Scientist: Which surface of the target, a bacterial acylphosphatase, does this nanobody cover? Here are the sequences.

Target: MAVKRAHLWIEGRVQGVFYRAWTRQMATGLGLKGWVKNLPDGRVEAVFEGPEEKVQEAIKHCWQGPPAARVTDIDIQWEEPEGDYKGFEIRYY

Starting nanobody: QLQLVESGGGLVQAGGSMRLSCAASRNIDFYVVGWHRQAPGKQRELVAKIVFAVTQYADSVKGRFTISRDNTKNTVYLQMNSLKVEDTAVYYCAARDVLTHETYWGQGTQVTVSS

Backbone model:
């Protein structure tokens, strides 16, 4: 099972709706590593690293988000895995 | 591999209505599907898009245009009401895969609004 890294930029009503906390819980439940953070321009940025099938599942979940979110777009870049993440964390900077 | 065919364009009087259709060659449940338009000498601009149940509209068409989908027909519609001369453009359907980001375009359909 191939390890993959997906880098996401998430647009919409995605800040102030518990998106980051929801993402950490979802990614942890899938056994994924990486991080999620808010960007100054109103987007959410996330990285998921782990088995490809689980990363794809995380992307599908991100389109839904928590109940108060309204996702209008996600930009995705598939990258080479780094292997340095210990878990899934919320970043503030 | 995904083919998109637009239909429904033509000539319409200002204040009138028109419905565009975008028929996809296969299931589009996991695509961001949108309508873009390009007037002569202008850049192509997003008009409306739909992904799952979430819609988004350009400010210039809010309240006048409605995007919708019929999953049983793999078809996305753009209902255009209260048309203005400024809405004259070639309208293109686009679909972007939510996982791969691969984007597919139709050939476009002309909408001409006469005063």
């Amino acid at each position: 099972m191939a390890v993959k890294r997906a880098h996401l930029w998430i647009e919409g009503r995605v800040q102030g709706v518990f998106y980051r906390a929801w993402t950490r819980q979802m990614a942890t439940g899938l056994g994924l590593k990486g991080w999620v953070k808010n960007l100054p321009d109103g987007r959410v940025e996330a990285v998921f690293e782990g088995p490809e099938e689980k990363v794809q599942e995380a992307i599908k979940h991100c389109w839904q988000g928590p109940p108060a979110a309204r996702v209008t777009d996600i930009d995705i870049q598939w990258e080479e895995p780094e292997g340095d993440y210990k878990g899934f964390e919320i970043r503030y900077y | 591999q995904l083919q998109l065919v637009e239909s429904g364009g033509g000539l319409v009087q200002a204040g009138g209505s028109m419905r565009l259709s975008c028929a996809a060659s296969r299931n589009i449940d996991f695509y961001v599907v949108g309508w873009h338009r390009q007037a002569p000498g202008k850049q192509r601009e997003l008009v409306a898009k739909i992904v799952f149940a979430v819609t988004q509209y350009a400010d210039s068409v809010k309240g006048r245009f409605t995007i919708s989908r019929d999953n049983t027909k793999n078809t996305v519609y753009l209902q255009m009401n209260s048309l203005k001369v400024e809405d004259t453009a070639v309208y293109y359907c686009a679909a972007r895969d939510v996982l791969t980001h691969e984007t597919y375009w139709g050939q476009g359909t002309q909408v001409t609004v006469s005063s």

Colleague: It covers a helix face, including target Q56, K60 and W63, and the neighbouring strand residues from R70 to W78. Numbering runs sequentially along each chain, without an antibody scheme. All structures and outcomes here are computed predictions of the interface, unsupported by any experiment.

Scientist: What happens with F30S/V51Y in the binder?

Colleague: F30 in CDR1 rests against target K60, and V51 in CDR2 against target W63. The candidate scores below the parent sequence, meaning the best design so far. It has no reliable pose, so its contacts are unknown. Serine may give up packing, or tyrosine may crowd W63.

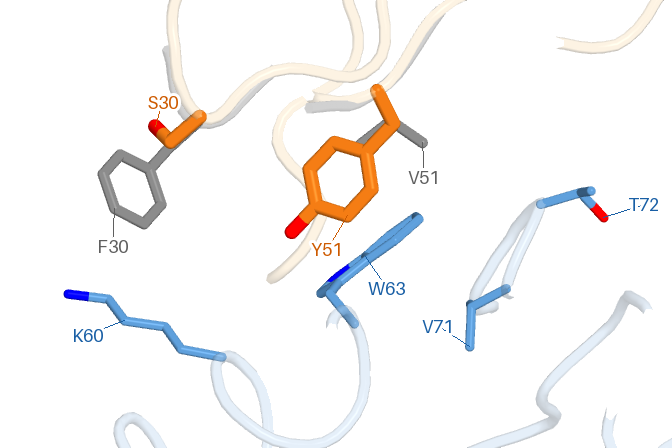
F30S/V51Y laid onto the earlier pose near target K60, W63, V71 and T72, with old side chains gray, new ones orange and target residues blue. Here and below, any dashes link polar atoms that lie close in one sampled model; the description keeps to bonds found in a majority of the models.

Scientist: And K49E/L99I?

Colleague: K49 in CDR2 forms a salt bridge with target D73 and a hydrogen bond to the T72 backbone. L99 in CDR3 nestles against target Q56, I59 and K60, its backbone bonding to W78. The pair scores below the parent sequence and cannot be placed with confidence. Glutamate may repel D73, and isoleucine's earlier branch may fit poorly, but their effects cannot be separated.

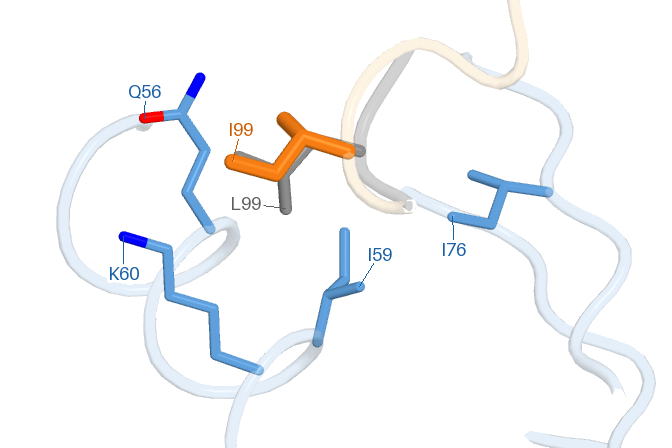
L99I laid onto the earlier pose beside target Q56, I59, K60 and I76.

Scientist: What about Q56N in the binder's CDR2?

Colleague: That glutamine lies against target T72. Shortening it gives a candidate that scores below the parent sequence. With no dependable pose, there are no contacts to explain why.

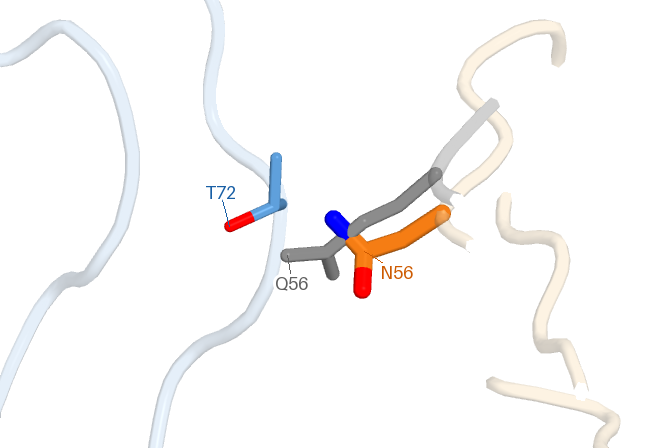
Binder Q56N beside target T72.

Scientist: Next door, T55D?

Colleague: T55 hydrogen-bonds through its backbone to target R70. Aspartate scores below threonine, and the placement is uncertain. An acid near arginine looks attractive, but a backbone contact does not mean the side chains can meet.

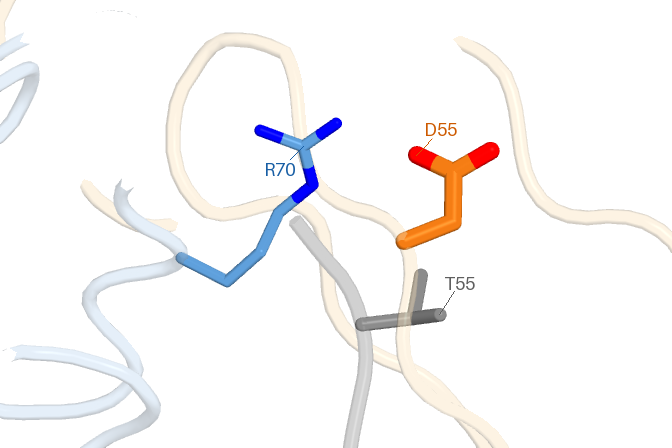
T55D beside target R70.

Scientist: How does K49R fare?

Colleague: Lysine reaches target T72 and D73, and arginine has the same charge. It scores below the parent sequence, without a settled pose. Charge alone seems insufficient, perhaps because arginine's broad tip needs a different geometry.

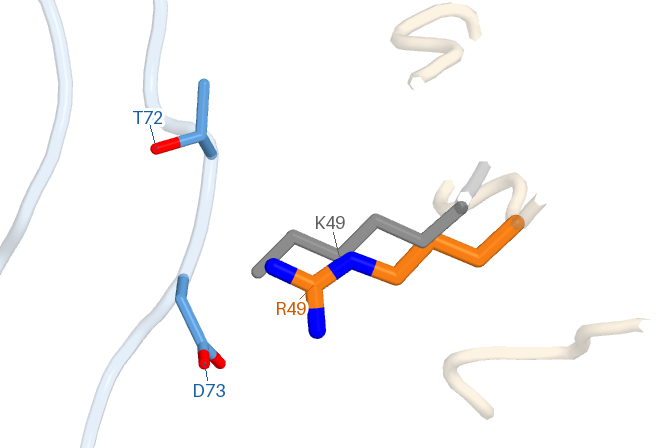
K49R beside target T72 and D73.

Scientist: And T55Y?

Colleague: This puts a ring on the residue whose backbone bonds to target R70. It scores below the parent sequence, leaving no trustworthy contacts. Since aspartate also loses, threonine's small, branched shape may support the local backbone.

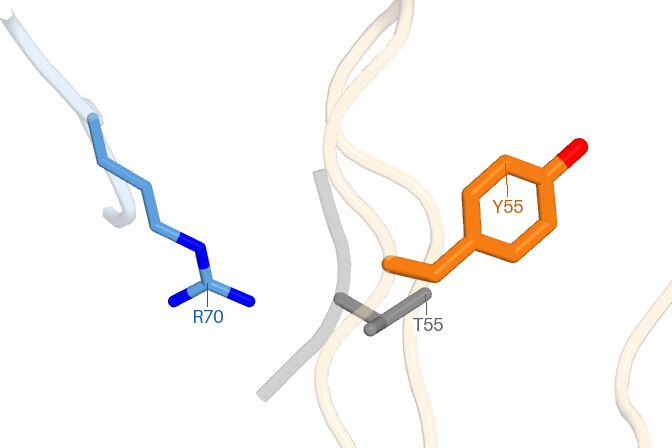
T55Y beside target R70.

Scientist: What does L99G do?

Colleague: It removes the side chain lying against target Q56, I59 and K60. The result scores below the parent sequence, and its position is unresolved. Glycine probably leaves a hydrophobic gap and loosens the loop.

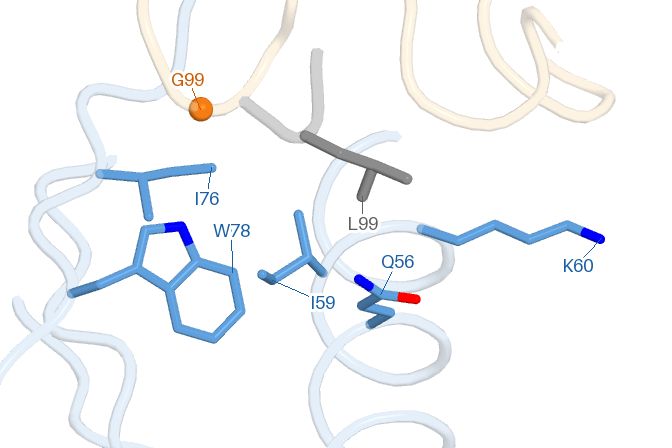
L99G among target Q56, I59, K60, I76 and W78.

Scientist: And V54I/L99E?

Colleague: V54 in CDR2 touches target R70 and T72, while binder L99 occupies that same helix patch. Together the replacements score below the parent sequence, with no clear pose. Burying a charge near target I59 could be costly, though isoleucine may contribute too.

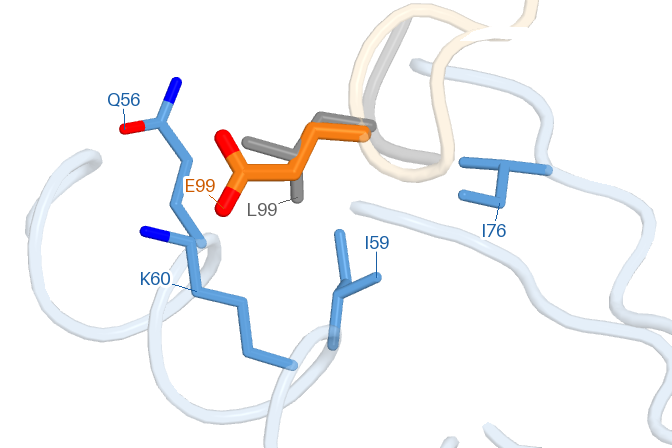
L99E laid onto the earlier pose near target Q56, I59, K60 and I76.

Scientist: What about R96K?

Colleague: R96 in CDR3 makes a salt bridge with target D73. Lysine scores below arginine and yields no reliable arrangement. The pairing may depend on arginine's reach and forked hydrogen-bonding tip.

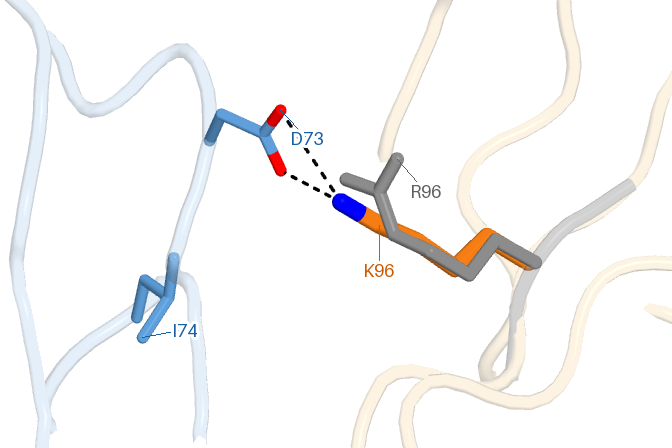
R96K beside target D73 and I74.

Scientist: How about D29E/F30W?

Colleague: In CDR1, D29 has no consistent target contact, and F30 leans on target K60. This candidate scores above the parent sequence and takes its place. W30 still meets K60, while E29 finds no steady partner. The larger ring may cover the lysine's carbon chain better, but either replacement could be responsible.

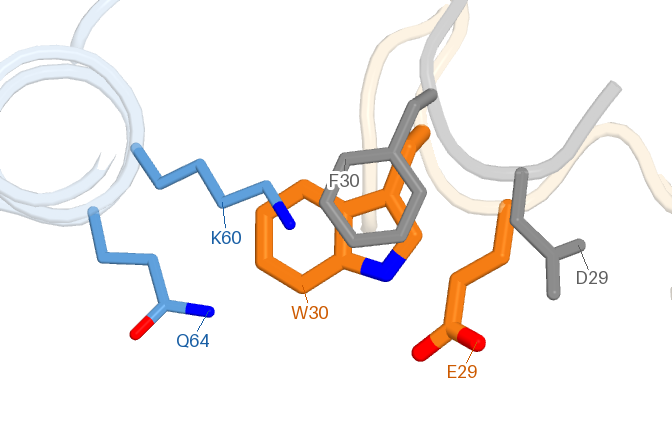
D29E/F30W near target K60 and Q64.

Scientist: From there, K49Q?

Colleague: Lysine's partners are still target D73 and the T72 backbone. Glutamine scores below the new parent sequence, and the pose is uncertain. Given the arginine result, lysine's combination of charge and slender shape may be what suits this spot.

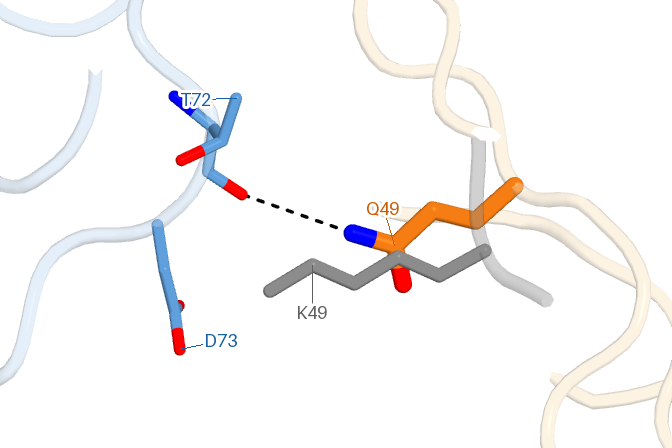
K49Q beside target T72 and D73.

Scientist: And R96G?

Colleague: That deletes the side chain paired with target D73. The candidate scores below the parent sequence, with no dependable placement. As with lysine, this suggests a need for arginine's particular reach and shape.

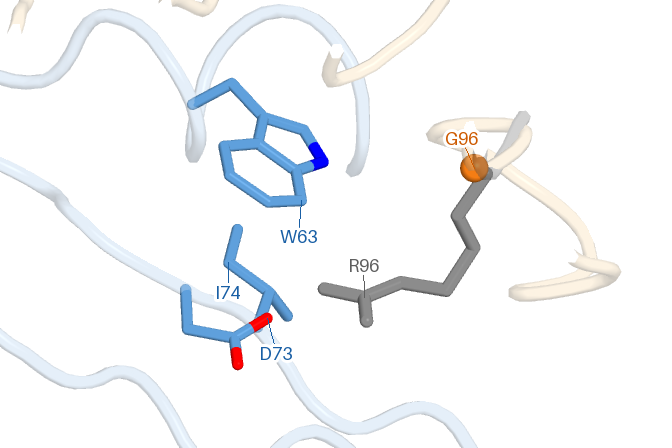
R96G near target W63, D73 and I74.

Scientist: What happens with H101G?

Colleague: H101 in CDR3 hydrogen-bonds to the backbone of target I74 and touches D75. Glycine scores about level with the parent sequence, which keeps its histidine. G101 makes no lasting contact, and binder K49 loses its bond to target T72. Those interactions may add little, or something unseen offsets their loss.

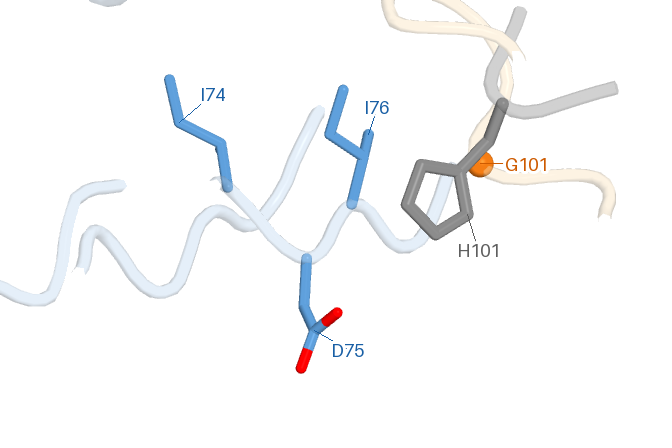
H101G beside target I74, D75 and I76.

Scientist: What does binder Q56N do now that E29 and W30 are present?

Colleague: Here the glutamine only grazes target T72. The candidate scores far above the parent sequence and is carried forward. N56 sits against T72 and hydrogen-bonds to the backbone of target V71. Binder W30 gains contact with target Q56, and binder F52 with target K60. Meanwhile, binder K49 loses its salt bridge to target D73, and binder V54 leaves target R70 and T72.

The shorter amide may let the nanobody settle differently against the helix. Since the same replacement lost earlier, its benefit appears to depend on one or both CDR1 changes.

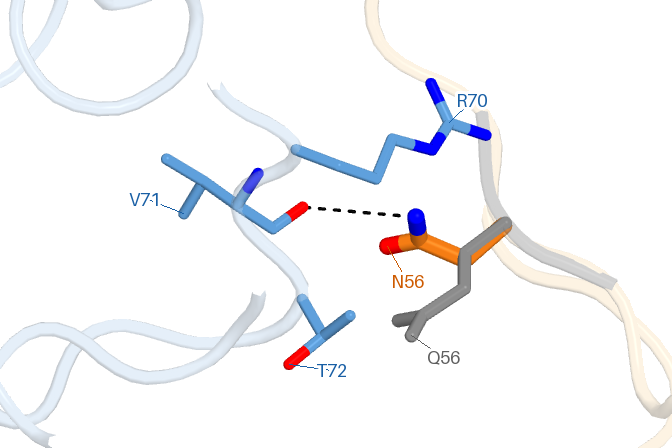
Binder Q56N near target R70, V71 and T72, with the old binder laid onto the new pose.

Scientist: And F52Y?

Colleague: F52 in CDR2 lies across target K60 and W63. With the hydroxyl added, the design scores far below the parent sequence. Y52 touches target Q64 instead, and binder W30 loses target Q56. Binder K49, V54 and V98 regain target D73, R70 and W63, respectively, without making up the difference. The hydroxyl may be hard to bury, displacing the ring from its place on the helix.

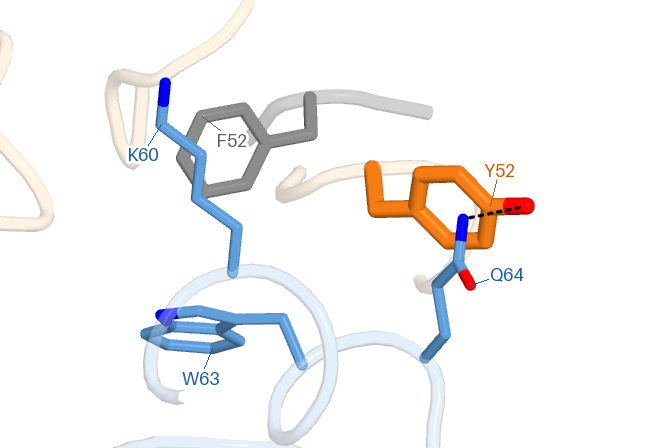
F52Y beside target K60, W63 and Q64.

Scientist: What about D97A?

Colleague: D97 in CDR3 has no regular partner on the target. Alanine scores above it, and this becomes the parent sequence. A97 has no steady contact either, so contacts do not explain the gain. Removing the charge might favor a useful loop shape or ease repulsion from the target's acidic strand.

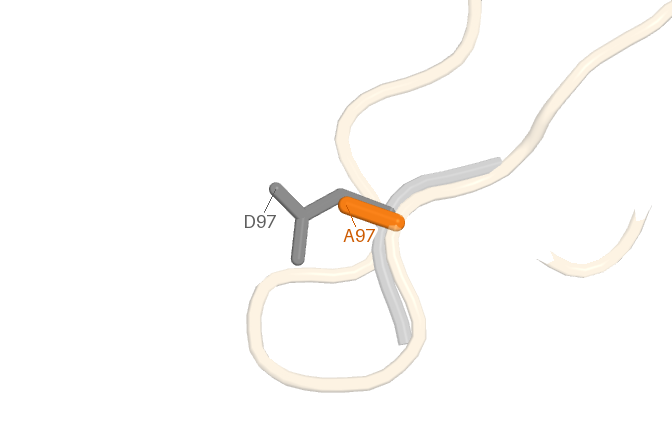
D97A, with no target residue close enough to be drawn.

Scientist: And W30F?

Colleague: W30 spans target Q56 and K60. Restoring phenylalanine scores far below the parent sequence, so tryptophan stays. F30 merely brushes K60. This isolates position 30 and suggests that the larger ring matters in this background, while the separate effect of binder E29 remains unknown.

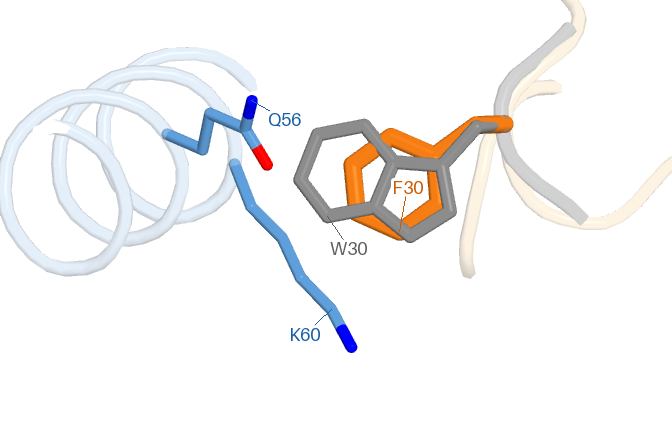
W30F beside target Q56 and K60.

Scientist: Which design comes out best overall?

Colleague: The one carrying D29E/F30W/Q56N/D97A: QLQLVESGGGLVQAGGSMRLSCAASRNIEWYVVGWHRQAPGKQRELVAKIVFAVTNYADSVKGRFTISRDNTKNTVYLQMNSLKVEDTAVYYCAARAVLTHETYWGQGTQVTVSS

It scores far above the starting nanobody, with a confidently predicted interface. In this model, binder E29 forms a salt bridge with target K60, and binder V54 rests on target W63 and Q64. The binder's framework K62 sits near target R70, a possible source of repulsion.

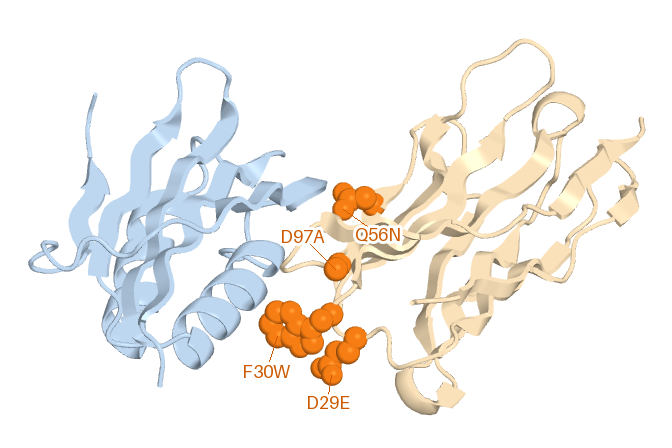
The whole final complex, with the target pale blue, the binder pale orange and the D29E/F30W/Q56N/D97A side chains as orange spheres.

Scientist: So what does this target want from a binder?

Colleague: Against the helix, the predictions favor broad, mostly nonpolar side chains: binder W30 over target Q56 and K60, binder F52 over target K60 and W63, and binder L99 against target Q56, I59 and W78. Binder valines add packing around target W63.

Along the strand, they favor closely fitted polar groups: binder R96 for target D73, binder K49 for the target T72 backbone, and, with E29 and W30 present, binder N56 for the target V71 backbone. In the binder they also prefer threonine at 55 and alanine over aspartate at 97, while H101 appears dispensable in the background tested.

They disfavor a smaller ring at binder position 30, a hydroxyl on the ring at 52, removing the side chain at 99, and treating lysine and arginine as interchangeable at 49 or 96.